User: The target is the cellobiose-specific IIA component of a bacterial PTS system.

Target sequence: MDNYEVSFTLILHAGNAKSAAMMAIEAAREGTFEEAQRLLEEAKNELQQAHQCQTDLVQAEARGEKTELSIILIHAQDHLAMAMTATEQAAEWLYLYQKISELQGGVSS

Starting minibinder: GLPELLQEIKELIEILKKARASDDPLISEQANDFIILLEAVHHEGKITADEVASYARATGKFLEAADKRLARNARDNQ

Co-folded model of the target and the binder:
Amino acid sequence: MDNYEVSFTLILHAGNAKSAAMMAIEAAREGTFEEAQRLLEEAKNELQQAHQCQTDLVQAEARGEKTELSIILIHAQDHLAMAMTATEQAAEWLYLYQKISELQGGVSS
Amino acid sequence: GLPELLQEIKELIEILKKARASDDPLISEQANDFIILLEAVHHEGKITADEVASYARATGKFLEAADKRLARNARDNQ
């Protein structure tokens, strides 16, 4: 698989993860916390697939197999990093919106 | 041959341009990323049939996910 195929795969899963993370934040803002949690888990599942691709590359490099760097591959790695951050932040936003809901509604936590 | 394979990449790009026009920015942003990558692939001018199949499968997976998100959004807005 050349750098374009690996890059495409990374972008696919990282992009899906970022989209799910953003939708989780939107759902949490609207108070649909069960849906928000499902979307957060979807984001994590997509990140796992992207991370496996990156791990395979790192392991190949550790074995002495050289991966040619390209701007497309670097772009794909940026997407993975952004998706990881977005997913981590979505978890914090979910918690915050749940806390706000509890304070406003007076319902049990 | 190669000209037919490059034409298939162009066809994928045109499909993705329709998705990029989506009012859902989560869909349009991801479609734009794929368009950028496929335009680079097309510009390089070197591709195999296996690579085209891989790009087509990944594009299909993206479009399927986009359809599910749009269906979910429509249900949530009703």
């Amino acid at each position: 698989m050349d750098n374009y195929e690996v890059s495409f795969t990374l972008i696919l899963h990282a992009g899906n993860a970022k989209s799910a993370a953003m939708m989780a934040i939107e759902a949490a803002r609207e108070g649909t916390f069960e849906e928000a949690q499902r979307l957060l888990e979807e984001a994590k599942n997509e990140l796992q697939q992207a991370h496996q691709c990156q791990t395979d590359l790192v392991q190949a490099e550790a074995r002495g197999e050289k991966t040619e760097l390209s701007i497309i591959l670097i772009h794909a790695q940026d997407h993975l990093a952004m998706a990881m951050t977005a997913t981590e932040q979505a978890a914090e936003w979910l918690y915050l919106y749940q806390k706000i809901s509890e304070l406003q509604g007076g319902v049990s936590s | 041959g190669l000209p037919e394979l490059l034409q298939e990449i162009k066809e994928l790009i045109e499909i993705l341009k329709k998705a990029r026009a989506s009012d859902d920015p989560l869909i349009s942003e991801q479609a734009n990323d794929f368009i950028i990558l496929l335009e680079a692939v097309h510009h390089e001018g070197k591709i195999t049939a296996d690579e085209v199949a891989s790009y087509a499968r990944a594009t299909g997976k993206f479009l399927e996910a986009a359809d599910k998100r749009l269906a979910r959004n429509a249900r949530d807005n009703q």

All structures and outcomes here are computed predictions, not measurements. In the first trial, what do the binder substitutions Ala40Leu, Tyr55Trp and Ala58Ser do?

Model: Ala40 rests on the target's Tyr4, Tyr55 on its Tyr4, Glu5 and Phe8, and Ala58 on its Phe8. Computed binding goes down, so the start remains the incumbent. The variant has no reliable placement. Larger side chains may crowd target Tyr4, but no single substitution can be blamed.

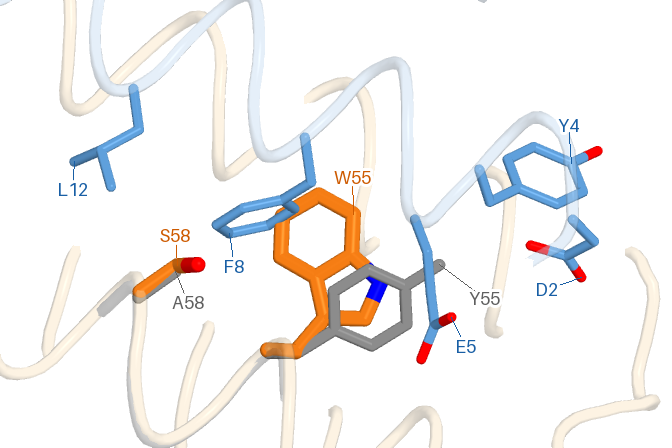
Tyr55Trp and Ala58Ser overlaid on the starting pose near target Tyr4, Glu5 and Phe8, with old side chains gray, new ones orange and target residues blue. Only one of the repeated predictions is pictured each time, with dashes for its possible hydrogen bonds; a bond that most other predictions lack is treated as absent in the text.

User: What about Gln30Arg, Asp33Phe and Leu38Ile?

Model: Gln30 hydrogen-bonds to the backbone of target Leu12, Asp33 bonds to target His79, and Leu38 touches target Phe8. The trio gives a predicted loss and is dropped. Its pose is uncertain, though disrupting those hydrogen bonds could contribute.

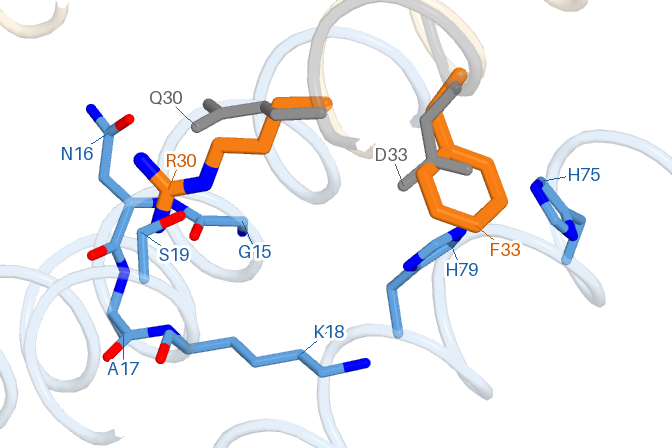
Gln30Arg and Asp33Phe overlaid on the starting pose near target Gly15, His75 and His79.

User: And Thr59Phe alone?

Model: Thr59 only grazes target Phe8. The substitution is predicted to be harmful, leaving the start in place. No dependable pose emerges; perhaps there is too little room for a ring.

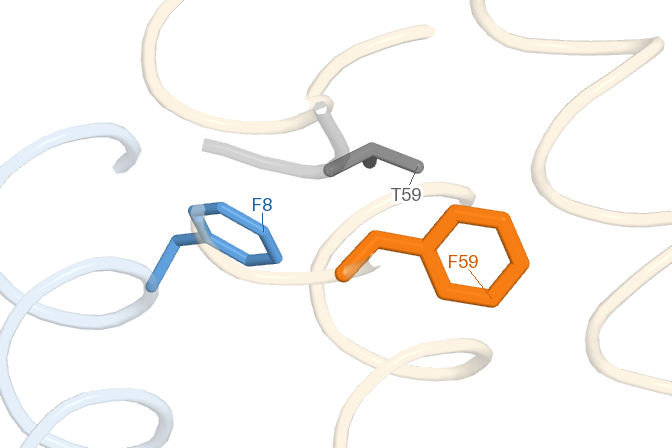
Thr59Phe beside target Phe8.

User: How does Leu37Ile fare?

Model: Leu37, on the binder's second helix, lies against target Ser7, Phe8 and Ile72. Predicted affinity increases greatly, and this variant becomes the incumbent. Ile37 keeps those partners and adds target Tyr4, while binder Arg72 gains a salt bridge to target Glu26. Isoleucine branches closer to the backbone than leucine, a shape that probably fits this largely hydrophobic patch better.

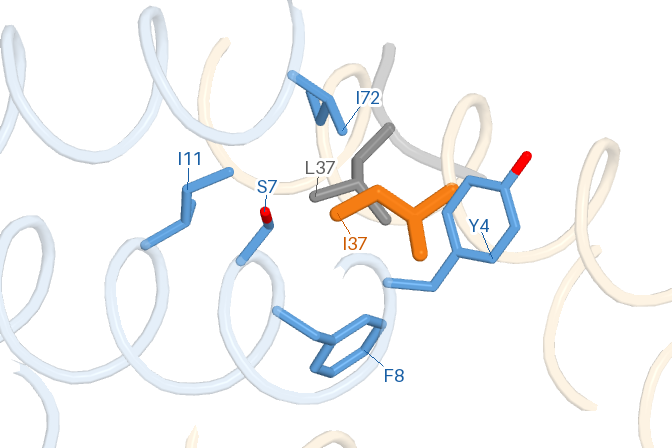
Leu37Ile among target Tyr4, Ser7, Phe8, Ile11 and Ile72.

User: With Ile37 in place, what does Leu38Trp do?

Model: Leu38 touches target Phe8. Computed binding goes down sharply, so leucine stays. Tryptophan still meets Phe8, but binder Tyr55 trades its hydrogen bond to the backbone of target Glu5 for one to target Asp2, and binder Lys68 loses its salt bridge to target Glu42. The bulky ring may shift how the binder sits.

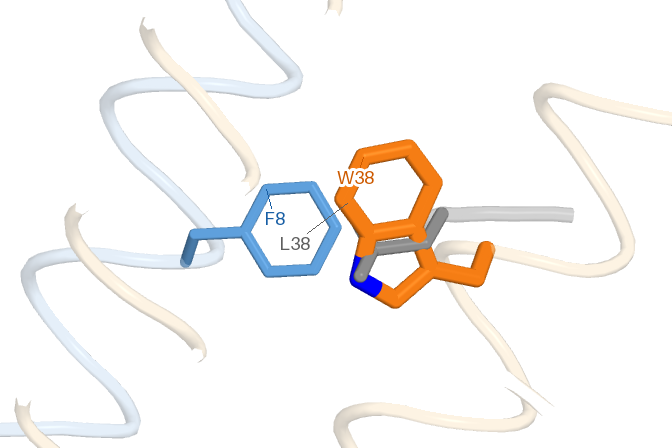
Leu38Trp beside target Phe8.

User: What happens with Ile37Glu, Ala65Ile and Arg75Lys?

Model: Ile37 occupies the patch around target Phe8, Ala65 brushes target Asn16, and Arg75 pairs with target Glu35. The predicted loss is large, and none is kept. The binder cannot be placed reliably. Burying a charge at position 37 is a plausible cause, though this trial does not isolate it.

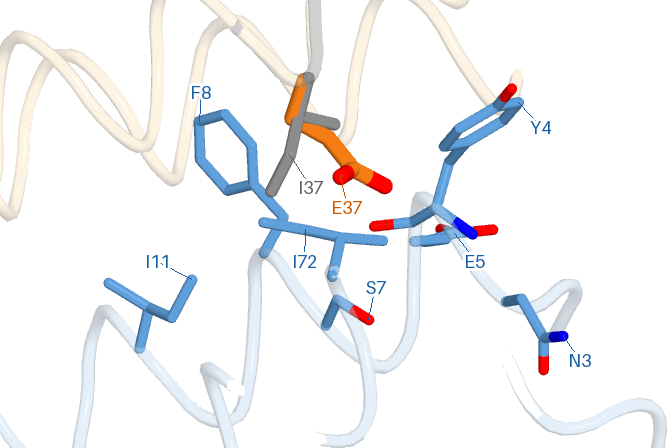
Ile37Glu overlaid on the incumbent's pose near target Tyr4, Phe8 and Ile72.

User: What about Asp76Glu?

Model: Asp76 lies near the like charges of target Glu26 and Glu30. Predicted affinity is essentially unchanged, and the incumbent stands. Glu76 reaches far enough to touch Glu26 but is still negative, so any repulsion presumably persists.

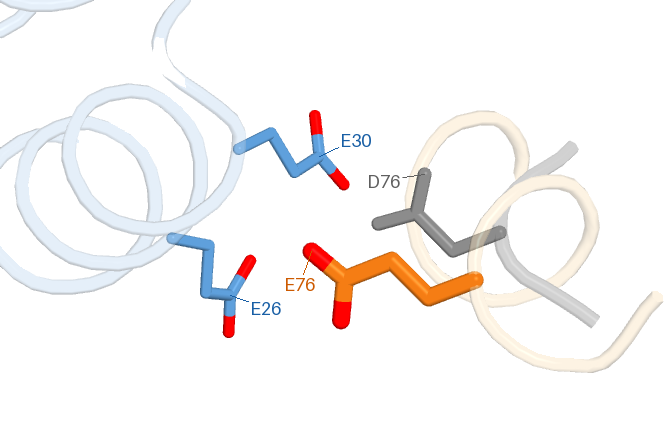
Asp76Glu near target Glu26 and Glu30.

User: And Ala58Met, Lys61Gln and Asp76His together?

Model: On the binder's third helix, Ala58 touches target Phe8, Lys61 touches target Leu12, and Asp76 faces those same glutamates. The set is predicted to stabilize the complex, and all three join the incumbent. Met58 spans target Phe8, Thr9 and Leu12, Gln61 stays on Leu12, and His76 hydrogen-bonds to target Glu30. Fuller hydrophobic packing and relief of repulsion could both help, but their shares cannot be separated here.

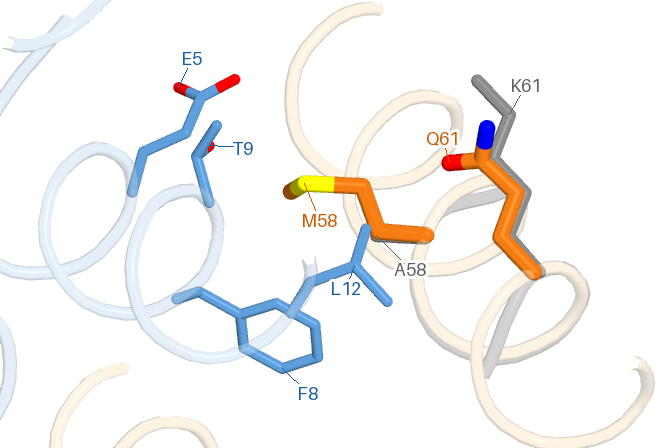
Ala58Met and Lys61Gln with target Glu5, Phe8, Thr9 and Leu12.

User: What does Arg72Asn do to that design?

Model: Arg72 lies on target Met23 and Ala27 and forms salt bridges with target Glu26 and Glu35. The substitution is predicted to be harmless, but brings no gain and is not kept. Asn72 still touches Met23 and hydrogen-bonds to Glu26, while binder Arg75 also loses its bridge to Glu35. These salt bridges seem to add little, perhaps because water competes for the charges.

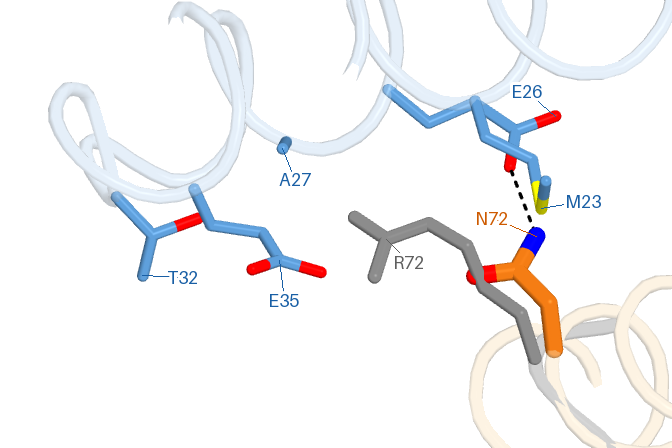
Arg72Asn near target Met23, Glu26, Ala27 and Glu35.

User: How about Ile37Met, Glu51Asp and Phe62Val?

Model: Ile37 contacts target Tyr4, Ser7, Phe8 and Ile72, Glu51 is near target Asp2 and Glu5, and Phe62 skims target Leu12 and Asn16. Predicted affinity decreases steeply, and the incumbent holds. Met37 gains target Ile11 but loses Tyr4, and binder Tyr55 comes away from Glu5. Packing at this end may be disturbed, though any of the three could be responsible.

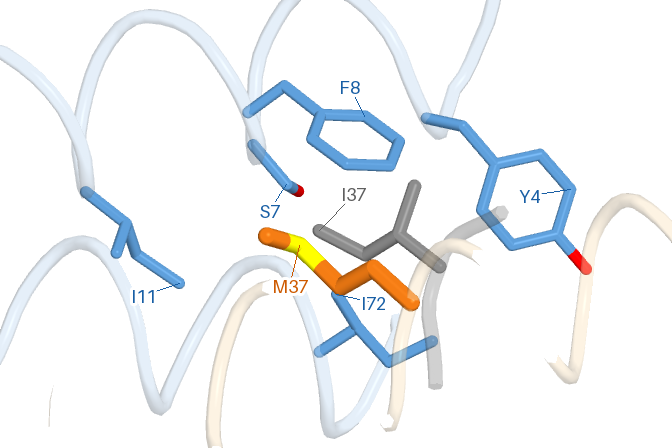
Ile37Met among target Tyr4, Ser7, Phe8, Ile11 and Ile72.

User: What comes of His76Asn?

Model: His76 touches and hydrogen-bonds to target Glu30. Computed binding stays about level, and histidine remains. Asn76 hardly reaches target Glu26 or Glu30, which suggests that the hydrogen bond is dispensable.

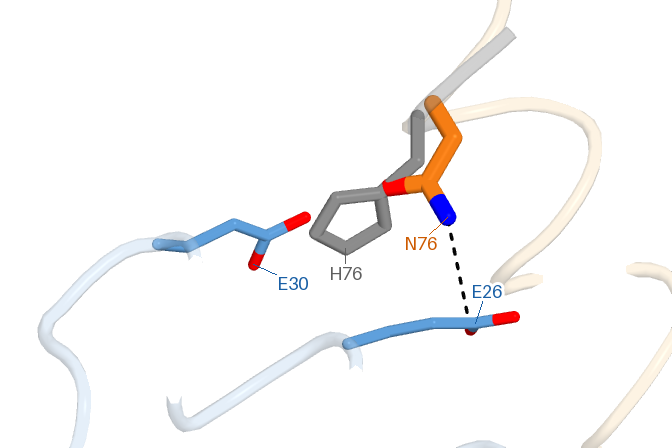
His76Asn near target Glu26 and Glu30.

User: And Ile37Met by itself?

Model: Ile37 again starts against target Tyr4, Ser7, Phe8 and Ile72. This substitution alone is predicted to destabilize the complex severely, so isoleucine stays. Met37 keeps all those partners and adds target Ile11, so the local contacts do not explain the loss. Shape may matter more than reach, with a flexible chain fitting less well than compact isoleucine.

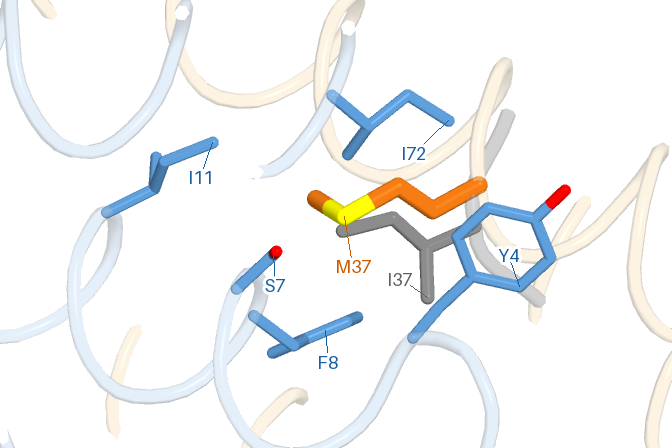
Ile37Met with target Tyr4, Ser7, Phe8, Ile11 and Ile72.

User: What does Tyr55Glu do?

Model: Tyr55 leans on target Glu5 and Phe8 and hydrogen-bonds to the Glu5 backbone. A large predicted loss follows, and tyrosine is retained. No trustworthy pose is available, but the likely costs are removing the ring and placing a negative charge near target Asp2 and Glu5.

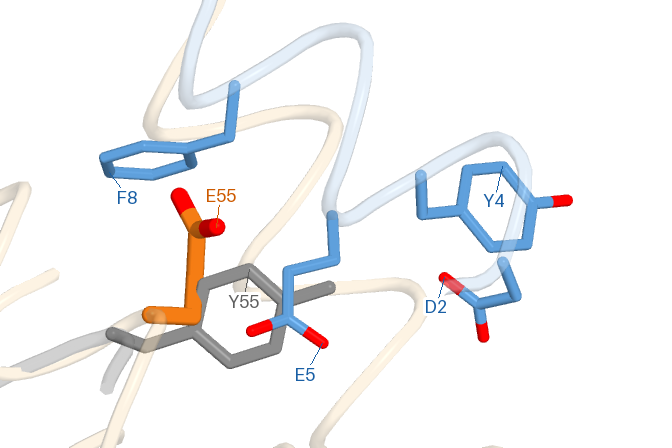
Tyr55Glu overlaid on the incumbent's pose near target Asp2, Tyr4, Glu5 and Phe8.

User: What about Leu26Trp, Gln30Arg and Tyr55Lys?

Model: Leu26 touches target Lys18 and Ser19, Gln30 bonds to the backbone of target Ile11 and Leu12, and Tyr55 lies on target Glu5 and Phe8. The combination is predicted to be very harmful and is discarded. Its placement is unresolved. Losing the tyrosine ring may hurt even with a positive replacement, but the other substitutions cloud that reading.

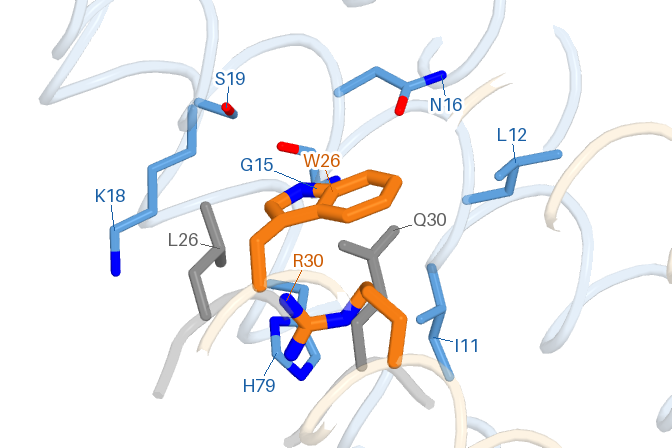
Leu26Trp and Gln30Arg near target Ile11, Leu12, Gly15, Lys18 and Ser19.

User: How does Arg69Phe fare?

Model: Arg69 rests on target Met23. There is no appreciable predicted gain or loss, so arginine stays. Phe69 covers target Ser19, Met22 and Met23, while binder Gln30 loses its bond to target Leu12 and binder Arg75 its bridge to target Glu35. These changes may cancel, or extra packing here may matter little.

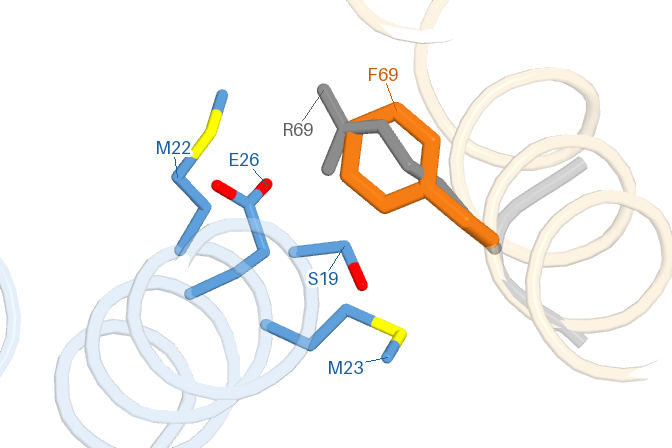
Arg69Phe near target Ser19, Met22, Met23 and Glu26.

User: And Phe34Met?

Model: Phe34 sits against target Phe8, Ile11 and Leu12. Computed binding goes up, making this the incumbent. Met34 touches only Phe8, but binder Gln30 and the backbone of binder Gln61 both gain hydrogen bonds to target Asn16, while binder Leu26 leaves target Ser19. The slimmer side chain may let the helices settle more favorably against the target.

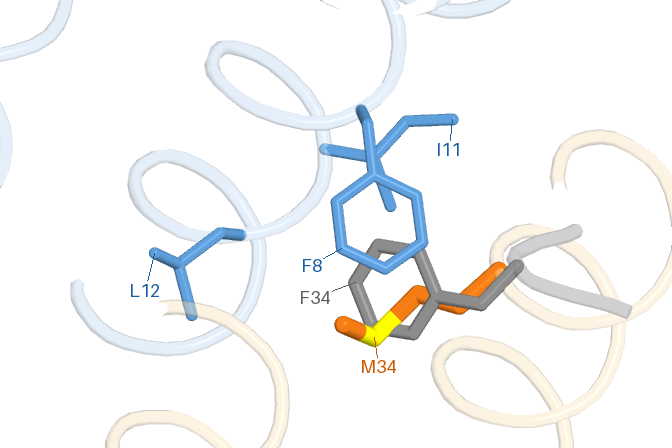
Phe34Met beside target Phe8, Ile11 and Leu12.

User: Which design is best overall, and what does this target want from a binder?

Model: The best carries Phe34Met, Leu37Ile, Ala58Met, Lys61Gln and Asp76His, a large predicted gain over the start.

Its sequence: GLPELLQEIKELIEILKKARASDDPLISEQANDMIIILEAVHHEGKITADEVASYARMTGQFLEAADKRLARNARHNQ

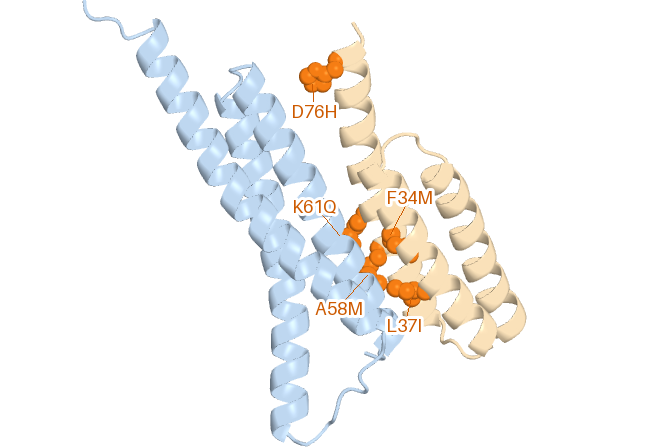
The final complex, with the target pale blue, the binder pale orange and side chains that differ from the start as orange spheres.

The predictions favor a closely fitted hydrophobic surface around target Phe8 and nearby Tyr4, Leu12 and Ile72. On the binder, the clearest preference is isoleucine at 37, well ahead of leucine or methionine. Methionine is favored over phenylalanine at 34, leucine over tryptophan at 38, and tyrosine over glutamate at 55. Met58 extends this surface, although its support comes only from a combined trial. Beside it, binder Gln30, Asp33 and the Gln61 backbone supply modelled hydrogen bonds whose separate worth is untested.

Binder positions 69, 72 and 76, facing the target's Met23 and neighboring glutamates, tolerate the single substitutions tried. The predictions argue against extra bulk beside target Phe8 at binder positions 38 and 59, against an acid at 55, and probably against charge at 37. They favor fit around Phe8 over simply touching more of the target.